User: The target is a DUF3662 domain-containing protein from Chloroflexota: MNPLNHLENQIERLVESPFKRLFKTRLHPADLAKALAAAMENRQRSDGQGGFIAPGVYQIALSEDDYQFLHQKSDLNEEIAALKRYLDGLLLETGGRTENGLRISIQPRSGLLRGQIEITNDQ

The starting antibody Fv is: VH: EVQLVESGGGLVQPGGSLRLSCAASEFTISSYVMSWVRQAPGKGLEWVSVILLRGQTHYADSVKGRFTISRDNSKNTLYLQMNSLRAEDTGVYYCARLILMAMDYWGQGTLVTVSS VL: DIQMTQSPSSLSASVGDRVTITCQASQDIDYKLNWYQQKPGKAPKLLIFDADSLQTGVPSRFSASGSGTDFTFTISSLQPEDIATYYCHQYYSYPWTFGQGTRLEIK

How does it sit on the target?

Expert: Every structure and outcome here is computed; none is measured. Numbering runs sequentially along each chain.

The heavy-chain CDR-H3 residues Ile99, Leu100 and Met101 lie against helical parts of the target, around Gln10, Arg13 and the stretch from Tyr86 to Glu93. Heavy-chain Val33 and Leu53 also meet the target's Glu93, and Arg54 reaches its Gln44 and Phe52. Light-chain Tyr31, Lys32 and Asp50 engage the target's Arg85 and Asp88.

User: The first trial is heavy-chain leucine 53 to histidine. Leu53 rests on the target's His6, Glu93 and Thr94, with a backbone hydrogen bond to Glu93. Is this predicted to improve on the starting design?

Expert: No, it is a large step backward, with no reliable pose predicted. A short, rigid ring may fit poorly here.

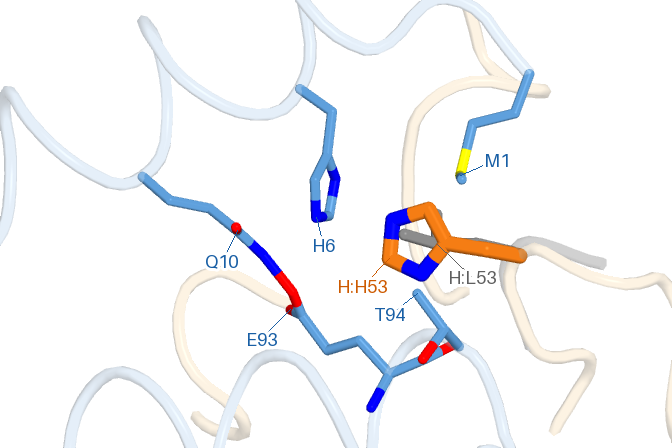
Heavy-chain leucine 53 to histidine, overlaid on the earlier pose near target His6, Glu93 and Thr94, with the old side chain gray, the new one orange and target residues blue. Dashes in these pictures mark polar contacts in a single prediction; the text goes by what most predictions agree on, which may be fewer bonds.

User: Heavy-chain Met101 lies against the target's Leu92 and Glu93. Does methionine 101 to tyrosine sacrifice binding strength?

Expert: Yes, predicted strength falls sharply, and the placement becomes uncertain. A bulky ring probably cannot follow the helix surface as flexible methionine does.

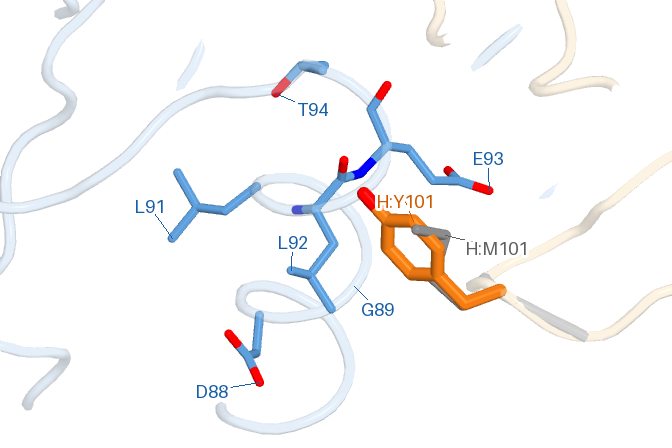
Heavy-chain methionine 101 to tyrosine, overlaid on the earlier pose near target Leu92 and Glu93.

User: Light-chain Tyr31 leans on the target's Arg85 and hydrogen-bonds to Asp88. With tyrosine 31 to tryptophan, does the antibody bind less well?

Expert: Yes, much less well in the prediction, which finds no convincing pose. Tryptophan is larger and lacks the hydroxyl that likely serves the target's Asp88.

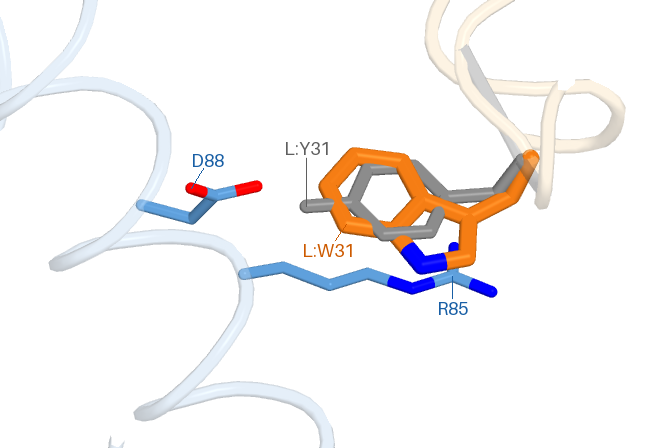
Light-chain tyrosine 31 to tryptophan, overlaid on the earlier pose near target Arg85 and Asp88.

User: Heavy-chain Gln56 only grazes the target's Gly95. Where does glutamine 56 to serine land relative to the best design so far?

Expert: Far below it, with no dependable pose predicted. So faint a contact does not explain the loss.

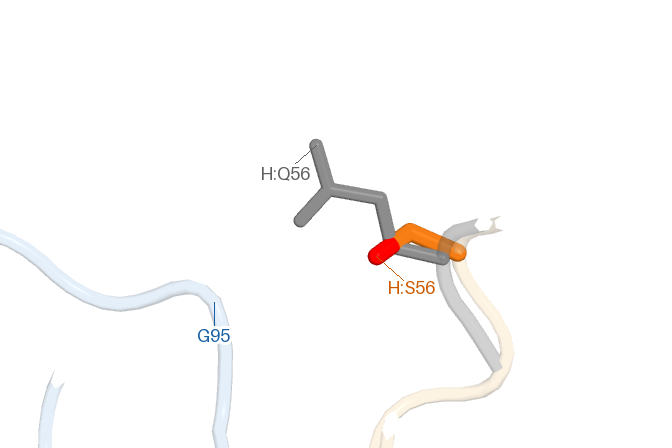
Heavy-chain glutamine 56 to serine, overlaid on the earlier pose near target Gly95.

User: Back at heavy-chain Met101, beside the target's Leu92 and Glu93, is methionine 101 to histidine predicted to be an improvement?

Expert: No, it is a major setback. The histidine touches the target's Gly89 and Leu92 but no longer Glu93. Together with the tyrosine result, this suggests that a flexible, nonpolar chain suits the spot better than a ring.

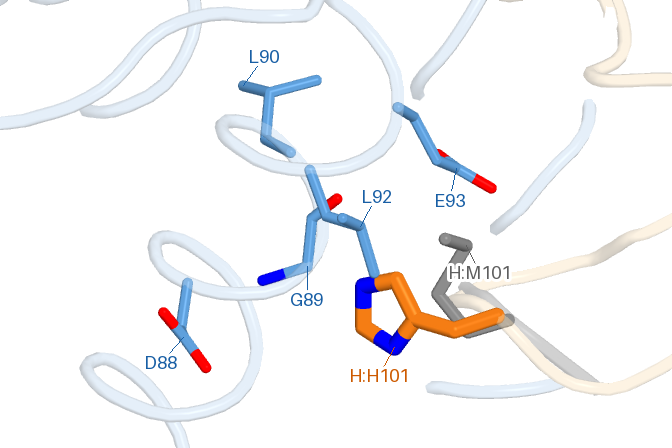
Heavy-chain methionine 101 to histidine, near target Gly89, Leu92 and Glu93.

User: Heavy-chain Val33 sits against the target's Glu93. Does valine 33 to asparagine cost binding strength?

Expert: Yes, the predicted cost is large, and no clear pose emerges. Valine may cushion the glutamate's carbon chain, a job that suits a polar amide poorly.

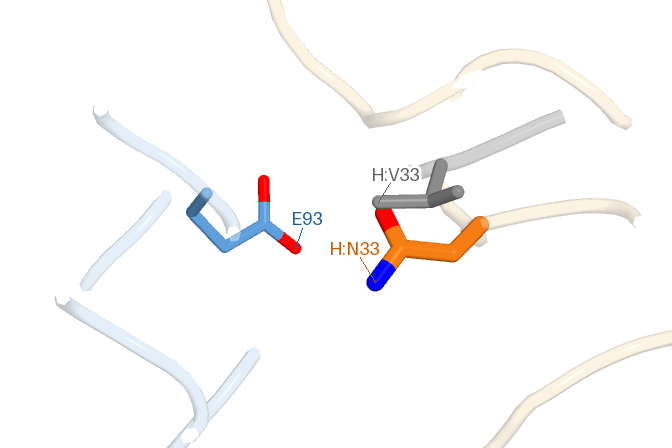
Heavy-chain valine 33 to asparagine, near target Glu93.

User: Heavy-chain Leu100 nestles against the target's Gln10, Tyr86 and Gly89, with a hydrogen bond to Glu93 through the backbone. Does leucine 100 to phenylalanine bind less well?

Expert: Yes, it is predicted to be far weaker and has no trustworthy pose. Both residues are hydrophobic, so size or shape is the likely problem.

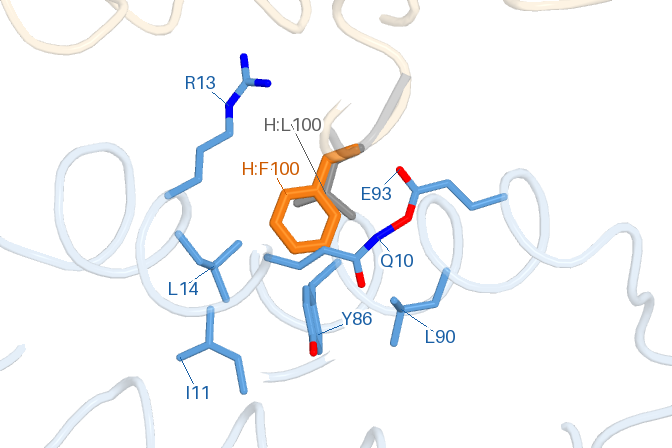
Heavy-chain leucine 100 to phenylalanine, overlaid on the earlier pose near target Gln10, Tyr86 and Glu93.

User: Heavy-chain Leu98 just brushes the target's Glu93. Where does leucine 98 to isoleucine land?

Expert: Far below the best design so far, without a settled pose in the prediction. The contacts offer little explanation, though branching nearer the backbone might disturb CDR-H3.

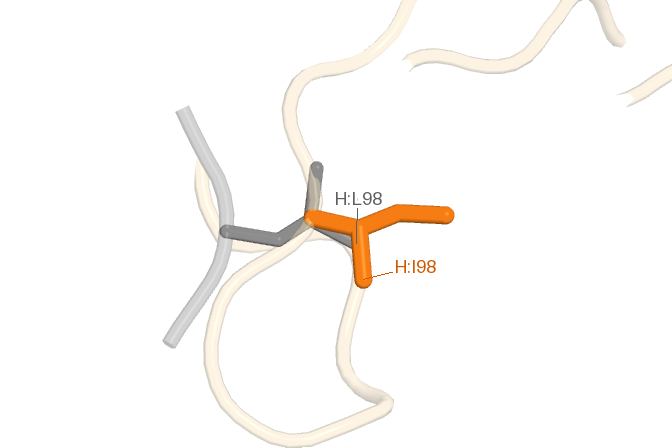
Heavy-chain leucine 98 to isoleucine, with no target residue close enough to be drawn.

User: Returning to heavy-chain Leu53, against the target's His6, Glu93 and Thr94, is leucine 53 to arginine predicted to be an improvement?

Expert: Yes, and it becomes the best design so far. The pose shifts, and Arg53 forms salt bridges with the target's Glu41 and Glu93 while keeping the packing and backbone hydrogen bond with Glu93. Its long, positive side chain probably reaches acidic groups that neither leucine nor the shorter, mostly neutral histidine can exploit.

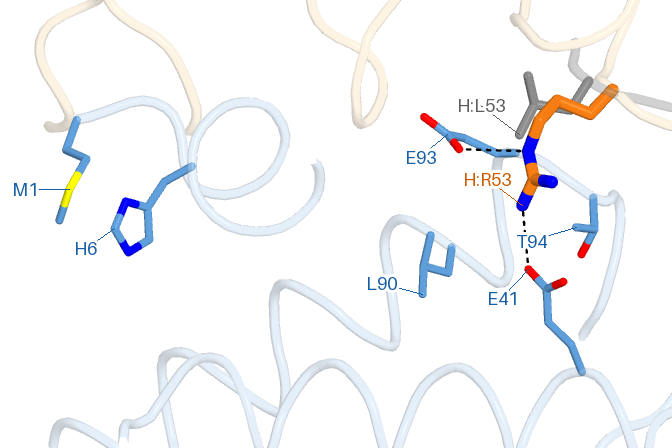
Heavy-chain leucine 53 to arginine, near target His6, Glu41 and Glu93.

User: With Arg53 carried forward, heavy-chain Ile99 now only skims the target's Glu93. Does isoleucine 99 to valine sacrifice strength?

Expert: No, predicted strength is about the same, and the mutation is not kept. Valine skims that glutamate too, while the pose moves and heavy-chain Leu100 picks up the target's Leu90. The lost carbon seems to matter little in this design.

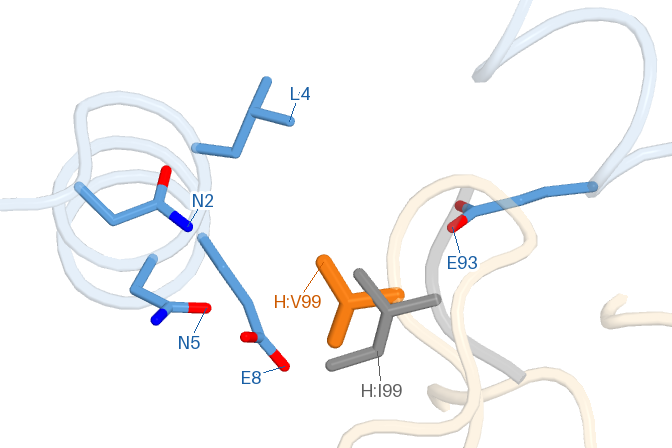
Heavy-chain isoleucine 99 to valine, near target Asn5, Glu8 and Glu93.

User: Light-chain Phe49, in the framework, has no stable target contact in the best design so far. Does phenylalanine 49 to leucine bind less well?

Expert: No, it is predicted to bind about as well, so Phe49 stays. Leucine makes no lasting contact either, which probably explains the tie.

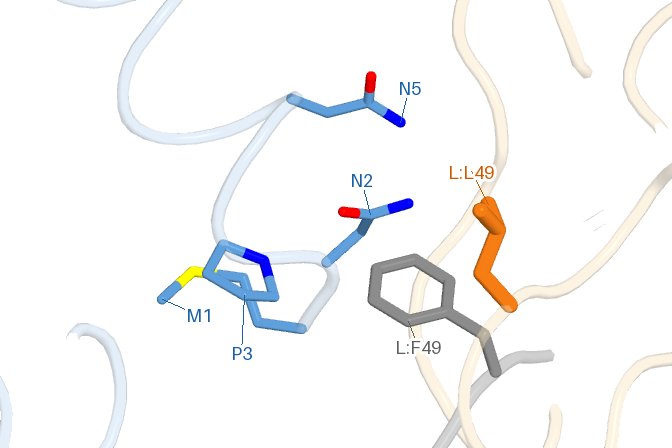
Light-chain phenylalanine 49 to leucine, near target Asn2, Pro3 and Asn5.

User: Heavy-chain Leu100 now rests on the target's Tyr86 and Gly89 and retains its backbone hydrogen bond to Glu93. Where does leucine 100 to aspartate land?

Expert: Far lower in the prediction. The pose shifts and the hydrogen bond survives, but the packing goes, and the aspartate lies close to the target's negatively charged Glu93. Repulsion and lost packing probably both hurt. Given the phenylalanine result, the site appears to need a nonpolar group of leucine's size.

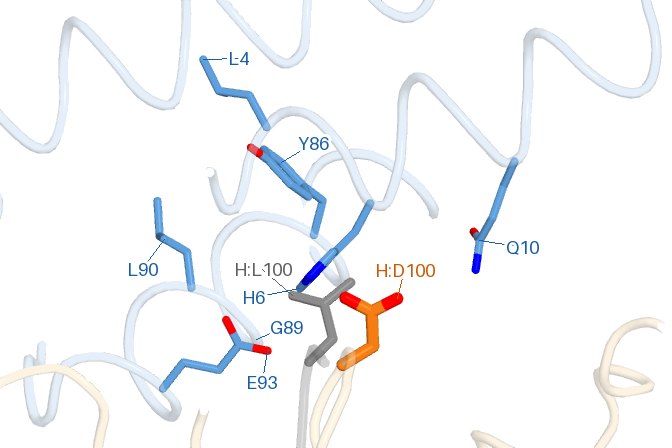
Heavy-chain leucine 100 to aspartate, near target Tyr86, Gly89 and Glu93.

User: Heavy-chain Leu52 lightly touches the target's Leu92, Glu93 and Gly95. Is leucine 52 to arginine predicted to be an improvement?

Expert: No, it is much worse, with no credible pose. Arginine may lack room here, or crowd the positive charges of heavy-chain Arg53 and Arg54. An acidic target residue nearby does not guarantee that a positive charge helps.

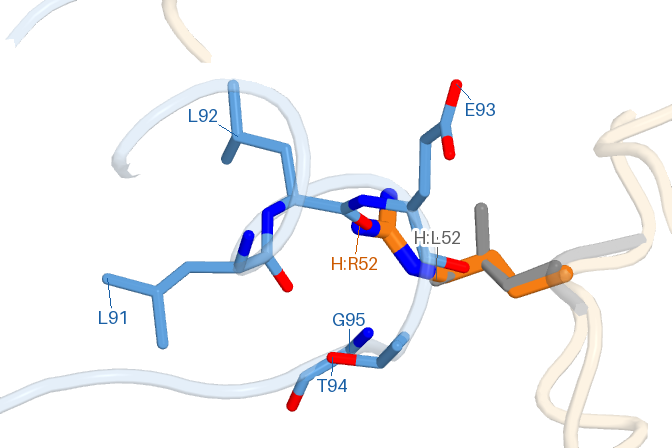
Heavy-chain leucine 52 to arginine, overlaid on the earlier pose near target Leu92, Glu93 and Gly95.

User: Heavy-chain Ser31 makes no consistent contact with the target. Does serine 31 to asparagine sacrifice strength?

Expert: No, predicted strength improves, and the mutation is kept. Asn31 settles against the target's His6, probably thanks to its longer reach. Elsewhere, heavy-chain Arg54 gains a hydrogen bond to the backbone of the target's Glu41, Ile99 gains a backbone hydrogen bond to the target's Arg13, and Leu100 trades the target's Tyr86 for Leu90. These adjustments may share the credit.

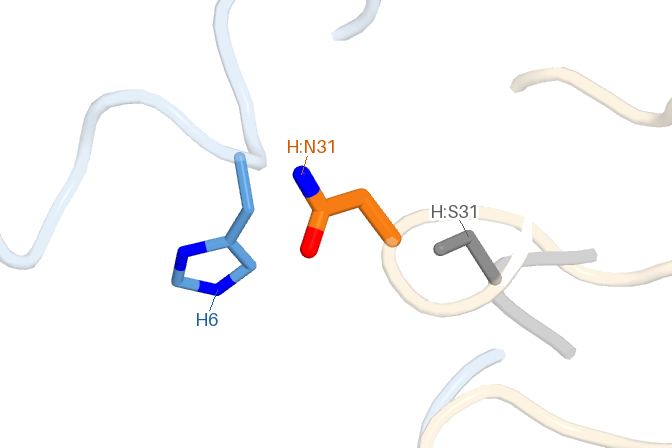
Heavy-chain serine 31 to asparagine, near target His6.

User: Which design is best overall?

Expert: The one with heavy-chain leucine 53 to arginine and serine 31 to asparagine. It is predicted to bind far better than the start, with a confidently modelled interface. Its sequence is: VH: EVQLVESGGGLVQPGGSLRLSCAASEFTISNYVMSWVRQAPGKGLEWVSVILRRGQTHYADSVKGRFTISRDNSKNTLYLQMNSLRAEDTGVYYCARLILMAMDYWGQGTLVTVSS VL: DIQMTQSPSSLSASVGDRVTITCQASQDIDYKLNWYQQKPGKAPKLLIFDADSLQTGVPSRFSASGSGTDFTFTISSLQPEDIATYYCHQYYSYPWTFGQGTRLEIK

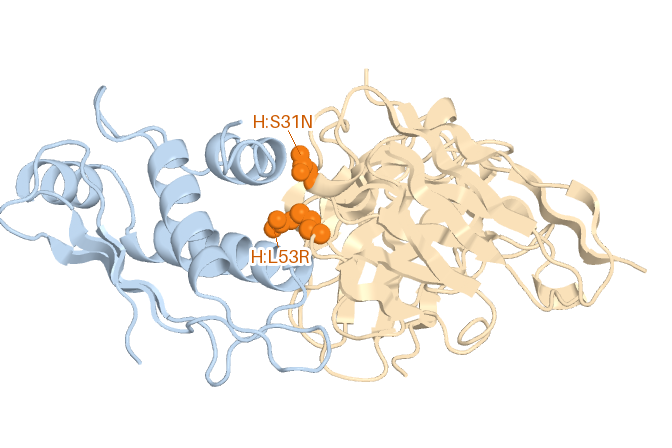
The final complex, with the target pale blue, the binder pale orange and the side chains that differ from the start as orange spheres.

User: What does this target want from a binder?

Expert: The predictions favor an interface built around the target's Glu93. Heavy-chain position 53 does best with a long, positive side chain that pairs with both that residue and the target's Glu41. Around it, the heavy chain favors nonpolar, ring-free residues: Val33, Leu100 and Met101. Heavy-chain Asn31 adds contact with the target's His6, and Arg54, never varied, reaches the target's Gln44 and Phe52.

Light-chain Tyr31 is preferred over tryptophan beside the target's Arg85 and Asp88, where the untested light-chain Lys32 and Asp52 supply complementary charges. Heavy-chain 99 and light-chain 49 tolerate smaller hydrophobic residues, at least before Asn31 is added.

On the heavy chain, the predictions argue against rings at 53, 100 and 101, a polar amide at 33, a negative charge at 100 and arginine at 52. They also favor leaving heavy-chain Gln56 and Leu98 alone, since even modest mutations at these lightly touching positions carry a large predicted cost.